Editing a minibinder against a GNAT family N-acetyltransferase

A tryptophan sits on one strand of the target, a GNAT family N-acetyltransferase, in a site that runs from a hydrophobic sheet surface to a cluster of arginines. All structures and binding outcomes here were predicted by computation, and none came from an assay.

Target sequence: MADWELRPAEDADVEQIAELRAVTMRPDLERLGRFDPDRVRQRLRNGFAAEHTWVIEVEGAFAGCVALRPDVDAHWLEHFYLDPRWHGRGIGSAVLGTLLERCDREHLVVRVNVLHGSRARWLYERHGFTAVTETPVDIFMLRAPR

Starting minibinder: MSLDDLLNMPNPEAGAAYVIRLARRNGFSRRQAERIARRYERLWRAFQRRRRRGDDDFSFLFLDDEEEEDMRLVLRVLFAAAQ

The two are predicted to dock like this:
């Protein structure tokens, strides 16, 4: 597996992350008839919080991000994107596993939103998330700490 | 009852009653449950306005800040009930 690591995000990372969001969400949003690249980028900028976000680096270069935003009774796993060049190599699963081990040590419940038909659903299910409720477009999933 | 079922209720009062009952059974105070039910009603009205405009952007990703806050509060009740 390629050498990867997490670093805290900075405000300067926001534009790279917004662009990565547009690239990575495009296939699912196009399939659902909802892809608007400017809107996708702008929603990331509006929702970005460096203090809850890590950048994924692979071989020392920007490759992705993931956020874990605290809420009253759980944490939301959000903005989990990986550059397509690194897909299919186990990096996404390894990053997720590392964050969830931390969540288990801290006894944190984790929530996630996934688009219907997204392959990300299988990744989350393999890591112990289960679907709780849904709309025609979104599936909301929950993972209890182990 | 799913989130989709709640958003498609023919009127918001029945959905609000369901939200209160579910919240009360799952550890929310009466005050908390009533507050969340009012936020559900506001969310319900926002979704009906979108539907009437032919706006198919019901996705969590495209809600405005107020809609997203309301959705997250309603989801807290649904998540609590699933635990």
């Amino acid at each position: 597996m390629a050498d990867w690591e997490l670093r805290p995000a900075e405000d300067a990372d926001v534009e790279q992350i917004a662009e990565l969001r547009a690239v990575t969400m495009r296939p699912d949003l196009e399939r659902l008839g909802r892809f608007d690249p400017d809107r996708v980028r702008q929603r990331l900028r509006n929702g970005f919080a460096a203090e809850h976000t890590w950048v994924i680096e692979v071989e020392g270069a920007f490759a992705g991000c993931v956020a874990l935003r605290p809420d009253v009774d759980a944490h939301w796993l959000e903005h989990f994107y990986l550059d397509p060049r690194w897909h299919g190599r186990g990096i996404g699963s390894a990053v997720l596993g590392t964050l969830l081990e931390r969540c288990d040590r801290e006894h944190l419940v984790v929530r996630v939103n996934v688009l219907h038909g997204s392959r990300a659903r299988w990744l989350y299910e393999r890591h112990g998330f289960t679907a709780v409720t849904e709309t025609p477009v979104d599936i909301f999933m929950l993972r209890a700490p182990r | 009852m799913s989130l989709d079922d709640l958003l498609n209720m023919p009127n918001p009062e029945a959905g609000a009653a369901y939200v209160i009952r579910l919240a009360r059974r799952n550890g929310f105070s009466r005050r908390q449950a009533e507050r969340i039910a009012r936020r559900y009603e506001r969310l319900w009205r926002a979704f009906q306005r979108r539907r009437r405009r032919g706006d198919d952007d019901f996705s969590f990703l495209f809600l405005d800040d107020e809609e997203e806050e309301d959705m997250r509060l309603v989801l807290r009740v649904l998540f609590a009930a699933a635990q």

The binder's fourth helix lay across that tryptophan, W76, and the target's F140. Its first helix met the target around T133 to P136, and a long loop ran past the target's R34, R39 and R43. Each mutant was made from the reference, the best design up to that point, and compared with it. All edits are in the binder.

1. L61F/D64E/L75M. In the binder's loop, L61 rested on target M25 and L115 and D64 grazed target R43, while L75, in the fourth helix, lay on target W76 and F140. The mutant's predicted affinity decreased. F61 added contacts with target N113 and V114, E64 formed a salt bridge with R43, and M75 reached target T133 as binder L78 lost it. The contacts did not readily explain the decline.

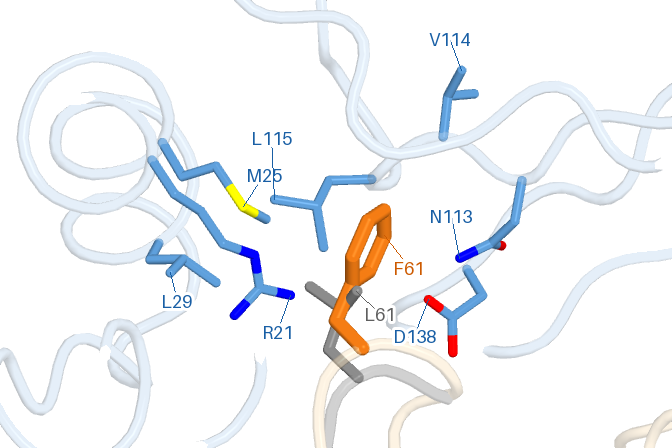
L61F near target M25, N113 and L115, with the old side chain gray, the new one orange and target residues blue. These views use one predicted model apiece and draw its polar contacts as dashes; some don't hold up in repeat predictions, and the text doesn't count them.

2. L61E. This changed only the loop leucine, which touched target M25 and L115 and bonded to R43 through its backbone. With L61E, the modelled association seemed to improve. The glutamate formed a salt bridge with target R21 and lay against L29, while the neighbouring binder residues shifted their contacts. An acid probably suited this arginine-rich surface better than a leucine. The mutant became the reference.

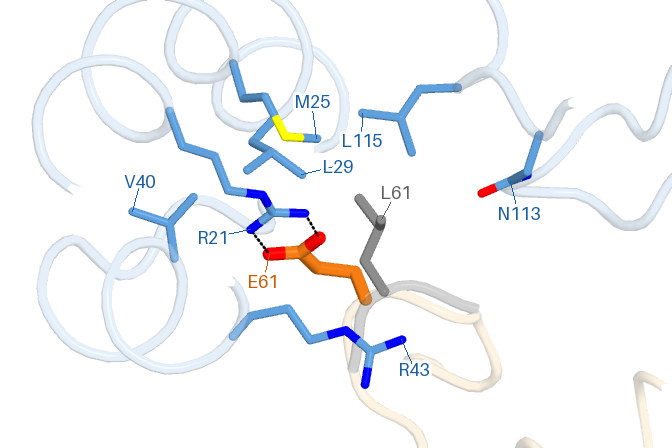
L61E with target R21, M25, L29 and R43.

3. D57A/F62D/M71Q. Binder D57 had a salt bridge with target R34, F62 leaned on R34 and R39, and M71, in the fourth helix, brushed target F140. On this prediction, the edits would make binding weaker. D62 paired with both arginines, but A57 gave up its bridge, and Q71 remained marginal. Binder S59 also lost its hydrogen bond to target D138, and binder L3 left F140. Together these losses may have outweighed the new pairing.

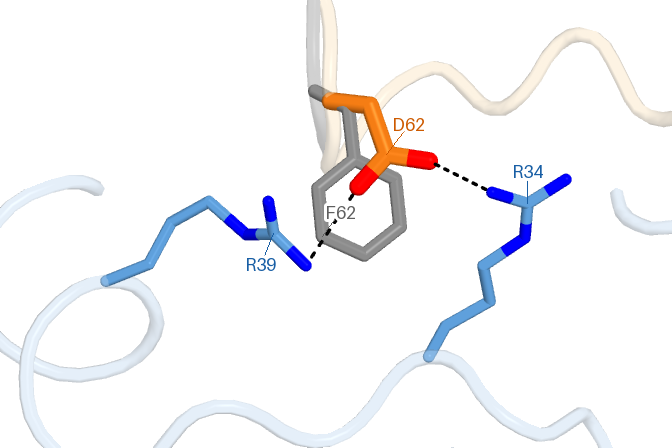
F62D beside target R34 and R39.

4. Q32E/S59A/F62D. Binder Q32, in the third helix, had no lasting target contact. S59 touched target V137 and hydrogen-bonded to D138, and F62 lay along R34 and R39. With these swapped in, the binder was predicted to bind much like the reference, which was retained. D62 again bridged both arginines, A59 kept only V137, and E32 stayed clear of the target. Binder D57 lost its bridge to R34, so one acid may simply have displaced another.

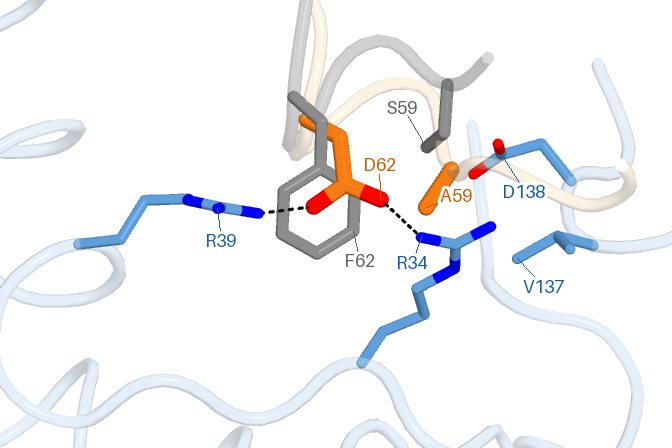
F62D and S59A with target R34, R39, V137 and D138.

5. D57A/S59A/F62D. These three loop residues had supplied, respectively, a salt bridge to target R34, a hydrogen bond to D138, and a ring against R34 and R39. The mutant's computed affinity increased. D62 bridged both arginines, A59 nestled against R34 and V137, and A57 made only glancing contact. F62D had also been in mutants 3 and 4, so the benefit apparently depended on the combination. Perhaps two small, neutral neighbours let the loop settle with one acid serving R34. All three edits were carried forward.

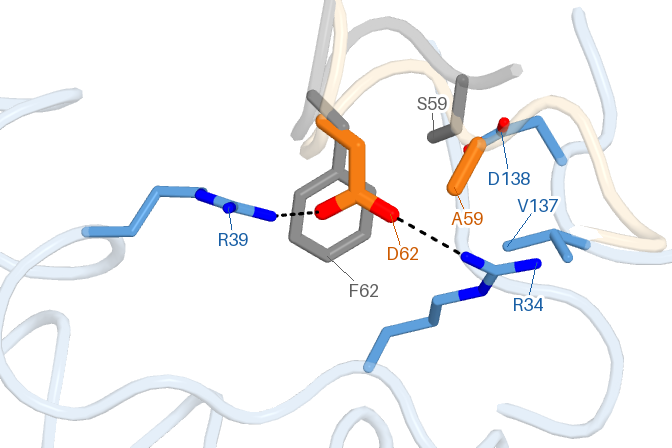
S59A and F62D among target R34, R39, V137 and D138.

6. D4E/F60L/L63K. Binder D4, in the first helix, made a backbone bond to target E134 and touched T135 and P136. F60 lay on target F140, with backbone bonds to R43 and D138, and the backbone of L63 also bonded to R43. With these edits, the predicted association seemed to deteriorate sharply. The backbone bonds survived, although E4 lost T135 and binder L3 lost F140. Such small changes hardly explained the drop, though a lysine near R43 may have been unfavourable.

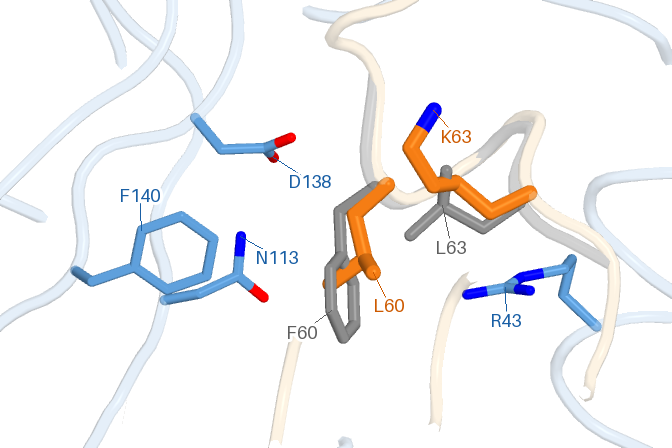
F60L and L63K with target R43, N113, D138 and F140.

7. L3V/D4S/F60Y. Binder L3 touched target T135 and F140, D4 held E134 by its backbone, and F60 rested on F140. On this prediction, the edits would make binding about the same, and they were not kept. V3 retained its backbone bond to target T133 but left T135 and F140, S4 only skimmed the target, and Y60 reproduced the phenylalanine's contacts. The first helix therefore appeared to tolerate smaller side chains.

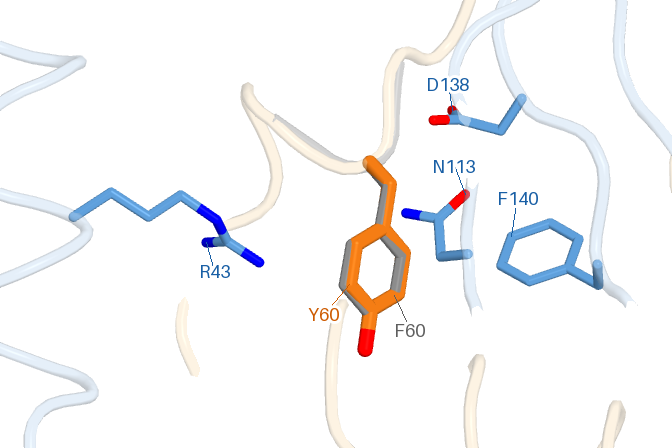
F60Y with target R43, N113, D138 and F140.

8. E61H/R76F/F79V. Binder E61 paired with target R21, and binder R76 with target D73. F79, in the fourth helix, sat among target W76, R111, V132, F140, M141 and L142. Swapping in all three gave a far weaker predicted binder. It could not be placed reliably on the target, so new contacts were unknown. Removing both charges and shrinking a well-surrounded ring were all plausible causes.

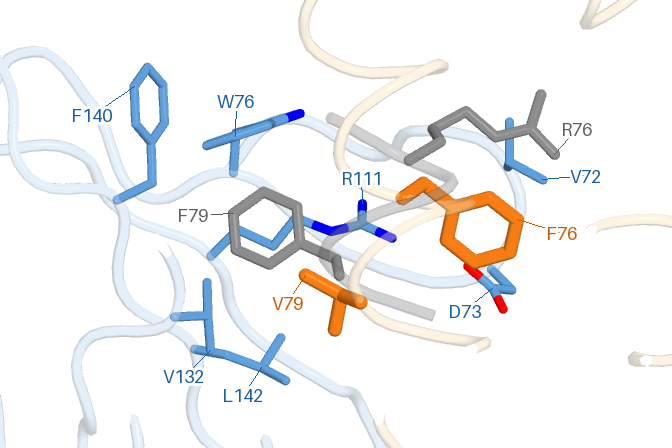
F79V and R76F near target D73, W76, R111, V132 and F140.

9. A59L. The binder's loop alanine lay against target R34 and V137. The mutant's predicted affinity decreased. Leucine touched the same residues and no contact was lost, which left the cause unclear. Its extra bulk may have strained the loop without reaching a new partner.

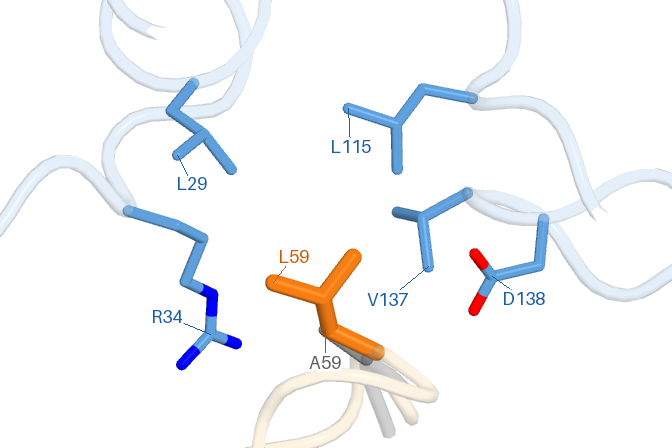
A59L with target L29, R34, V137 and D138.

10. F60Y/E61V/L75K. Binder F60 touched target F140, E61 bridged to R21, and L75 covered target W76 and F140. With these edits, the modelled association seemed to deteriorate greatly, and no dependable binding position emerged. F60Y had been tolerated in mutant 7, so suspicion fell on the lost acid and on the charge introduced against aromatic rings.

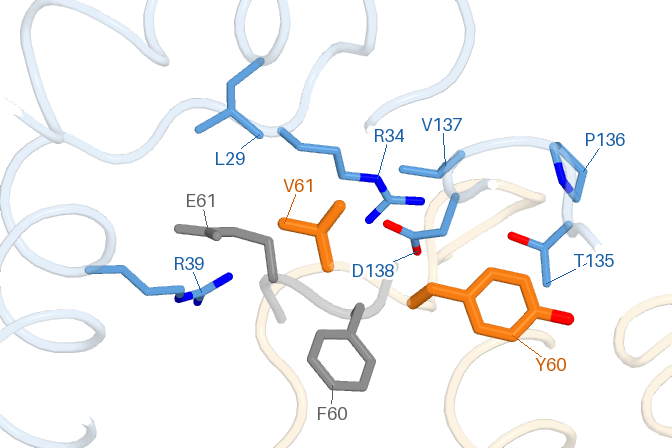
F60Y and E61V, laid onto the reference's pose, near target R34, R39, V137 and D138.

11. R72V/L78K/F79Y. All three sat in the binder's fourth helix, where R72 lay on target W76 and paired with target E78, L78 touched T133, and F79 occupied the pocket by V132 and F140. On this prediction, the edits would make binding much weaker. The model found no trustworthy arrangement of the complex. The pocket may have lacked room for a hydroxyl, but the other edits could equally have been responsible.

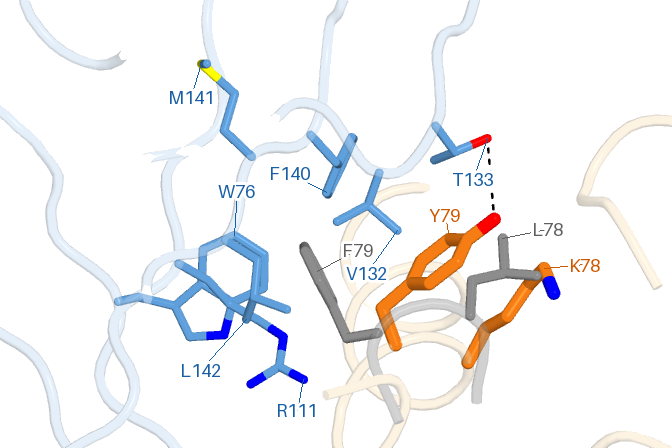
F79Y and L78K with target W76, V132, T133, F140 and L142.

12. E61K/L75K/R76K. Binder E61 and R76 had salt bridges to target R21 and D73, respectively, and L75 lay on target W76 and F140. With three lysines swapped in, the binder was expected to be far weaker. Its placement was too uncertain for contacts to be read. Reversing the charge beside R21 and charging a hydrophobic contact both seemed likelier causes than the conservative R76K.

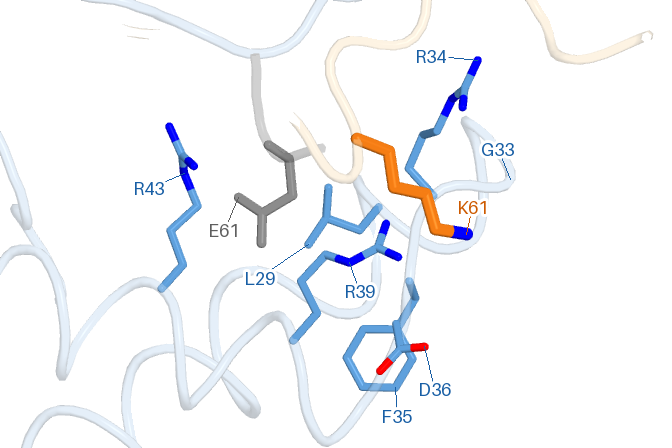
E61K, laid onto the reference's pose, near target L29, R34, R39 and R43.

13. D56Y/R72E/L75F. Binder D56, in the loop, had no regular partner. R72 paired with target E78 but sat near the like-charged R69, and both it and L75 touched target W76. The mutant's computed affinity decreased steeply. Y56 stayed free and F75 kept the leucine's partners. E72 paired with R69, but lost W76 and E78 and approached target D71, while binder R76 switched from target D73 to D71. Relieving one repulsion may have created another and disturbed the surrounding charge network.

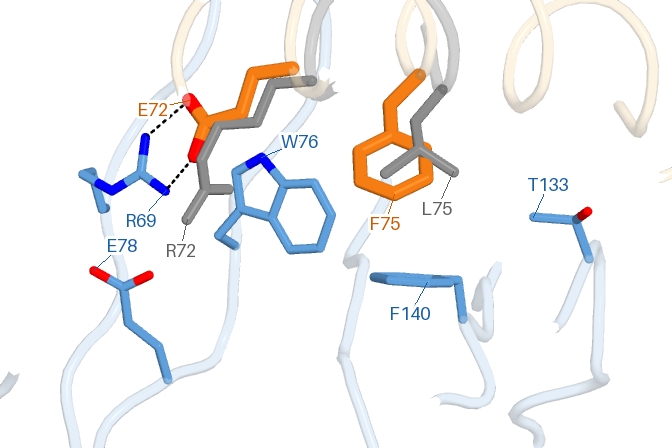
R72E and L75F with target R69, W76, E78 and F140.

14. A14Q. This alanine, in the binder's second helix, had no persistent contact with the target. With A14Q, the predicted association seemed to hold. The glutamine found no partner either, as might be expected away from the interface, and the reference was unchanged.

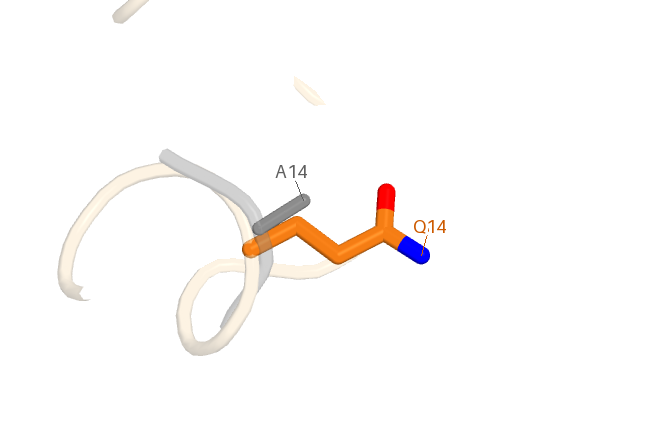
A14Q, with no target residue close enough to be drawn.

15. S2Q/A57W/F79E. Binder S2, near the chain's start, grazed target T133 and E134, A57 grazed R34 and V137, and F79 filled the largely hydrophobic pocket. On this prediction, the edits would make binding far weaker. Q2 gained hydrogen bonds to T133 and E134, and W57 spread over target T135 to V137. E79 paired with target R111, but of the ring's other partners it kept only L142. The new contacts probably could not repay the emptied pocket, though other bonds, including binder D4's to E134, were lost too.

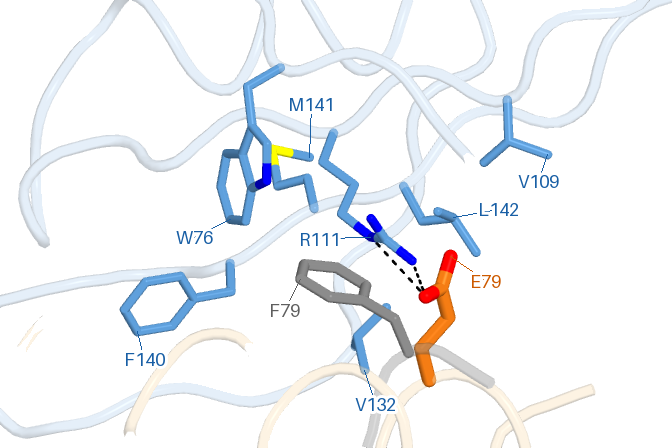
F79E with target W76, R111, V132, F140 and L142.

16. D4E/A59R/R76K. Binder D4 touched target E134 to P136, A59 lay against R34 and V137, and R76 paired with target D73. Swapping these in left a much weaker predicted binder. E4 lost T135, and K76 touched D73 without a salt bridge. R59 came close to target R21, and binder D62 lost its bridge to R34. A positive charge among the target's arginines may have unsettled the loop.

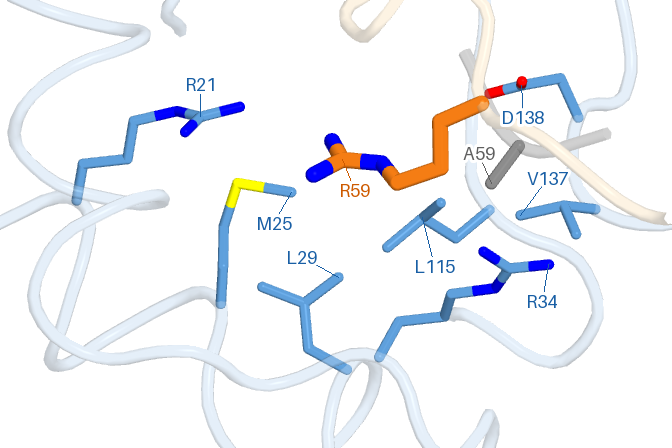
A59R with target R21, L29, R34 and V137.

17. E61S/D62W/R76D. Binder E61 bridged to target R21, D62 to R34 and R39, and R76 to D73. The mutant's predicted affinity decreased markedly. S61 hydrogen-bonded to R21, and W62 lay against target R34, D36 and R39. D76 paired with target R111 but came near the acidic D71. Neutral contacts were probably poor substitutes for the loop's salt bridges, although the charge reversal may have contributed.

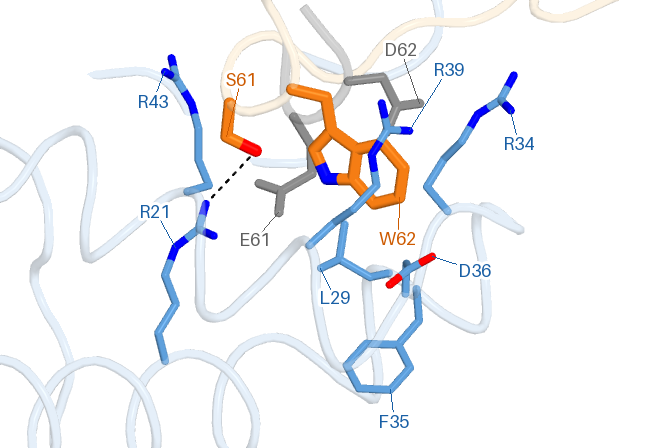
D62W and E61S with target R21, R34, D36, R39 and R43.

18. M9L/D55I/F60T. Binder M9 and D55, both in loops, had no stable target contacts, while F60 rested on target F140 and bonded to R43 and D138 through its backbone. With these edits, the modelled association seemed to improve. T60 gave up F140 but kept the backbone bonds and added hydrogen bonds to target N113 and D138. L9 stayed free, I55 brushed R34, and binder A57 and F58 gained contacts with target P136 and T135. A small hydroxyl plausibly suited this polar spot, though F60T was never tested alone. All three edits were kept.

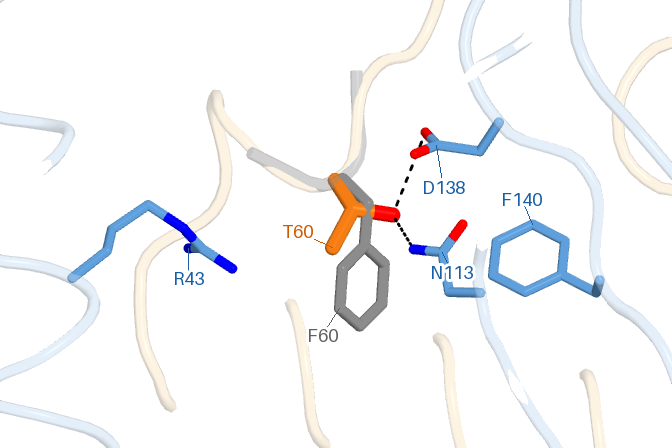
F60T with target R43, N113, D138 and F140.

Mutant 18 was the best design overall. It carried M9L/D55I/D57A/S59A/F60T/L61E/F62D and was predicted to bind far better than the start, with a confidently modelled interface.

Final minibinder: MSLDDLLNLPNPEAGAAYVIRLARRNGFSRRQAERIARRYERLWRAFQRRRRRGIDAFATEDLDDEEEEDMRLVLRVLFAAAQ

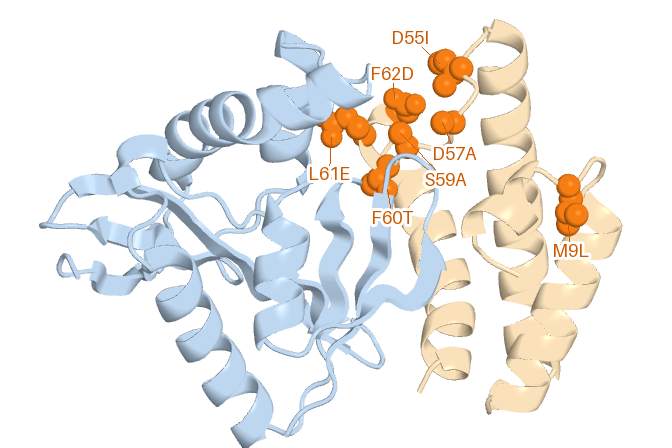
The final complex, with the target pale blue, the binder pale orange and side chains that differ from the start as orange spheres.

The predictions favoured a binder with an acidic loop and a hydrophobic helix face. In the loop, they favoured glutamate at 61 for target R21 and R43, and aspartate at 62 for R34 and R39, the latter together with alanines at 57 and 59. Threonine at 60 offered hydrogen bonds to target N113 and D138, while the loop's backbone held R43.

On the fourth helix, they favoured keeping leucine at 75 and phenylalanine at 79 over target W76 and F140, with arginines at 72 and 76 facing target E78 and D73. Every mutant that altered these positions fared worse, though always with other edits present. Binder positions 3, 4 and 14 appeared more forgiving. The predictions argued against bulk at 59, positive charge in the loop, loss of the acid at 61, and charged side chains at 75 or 79.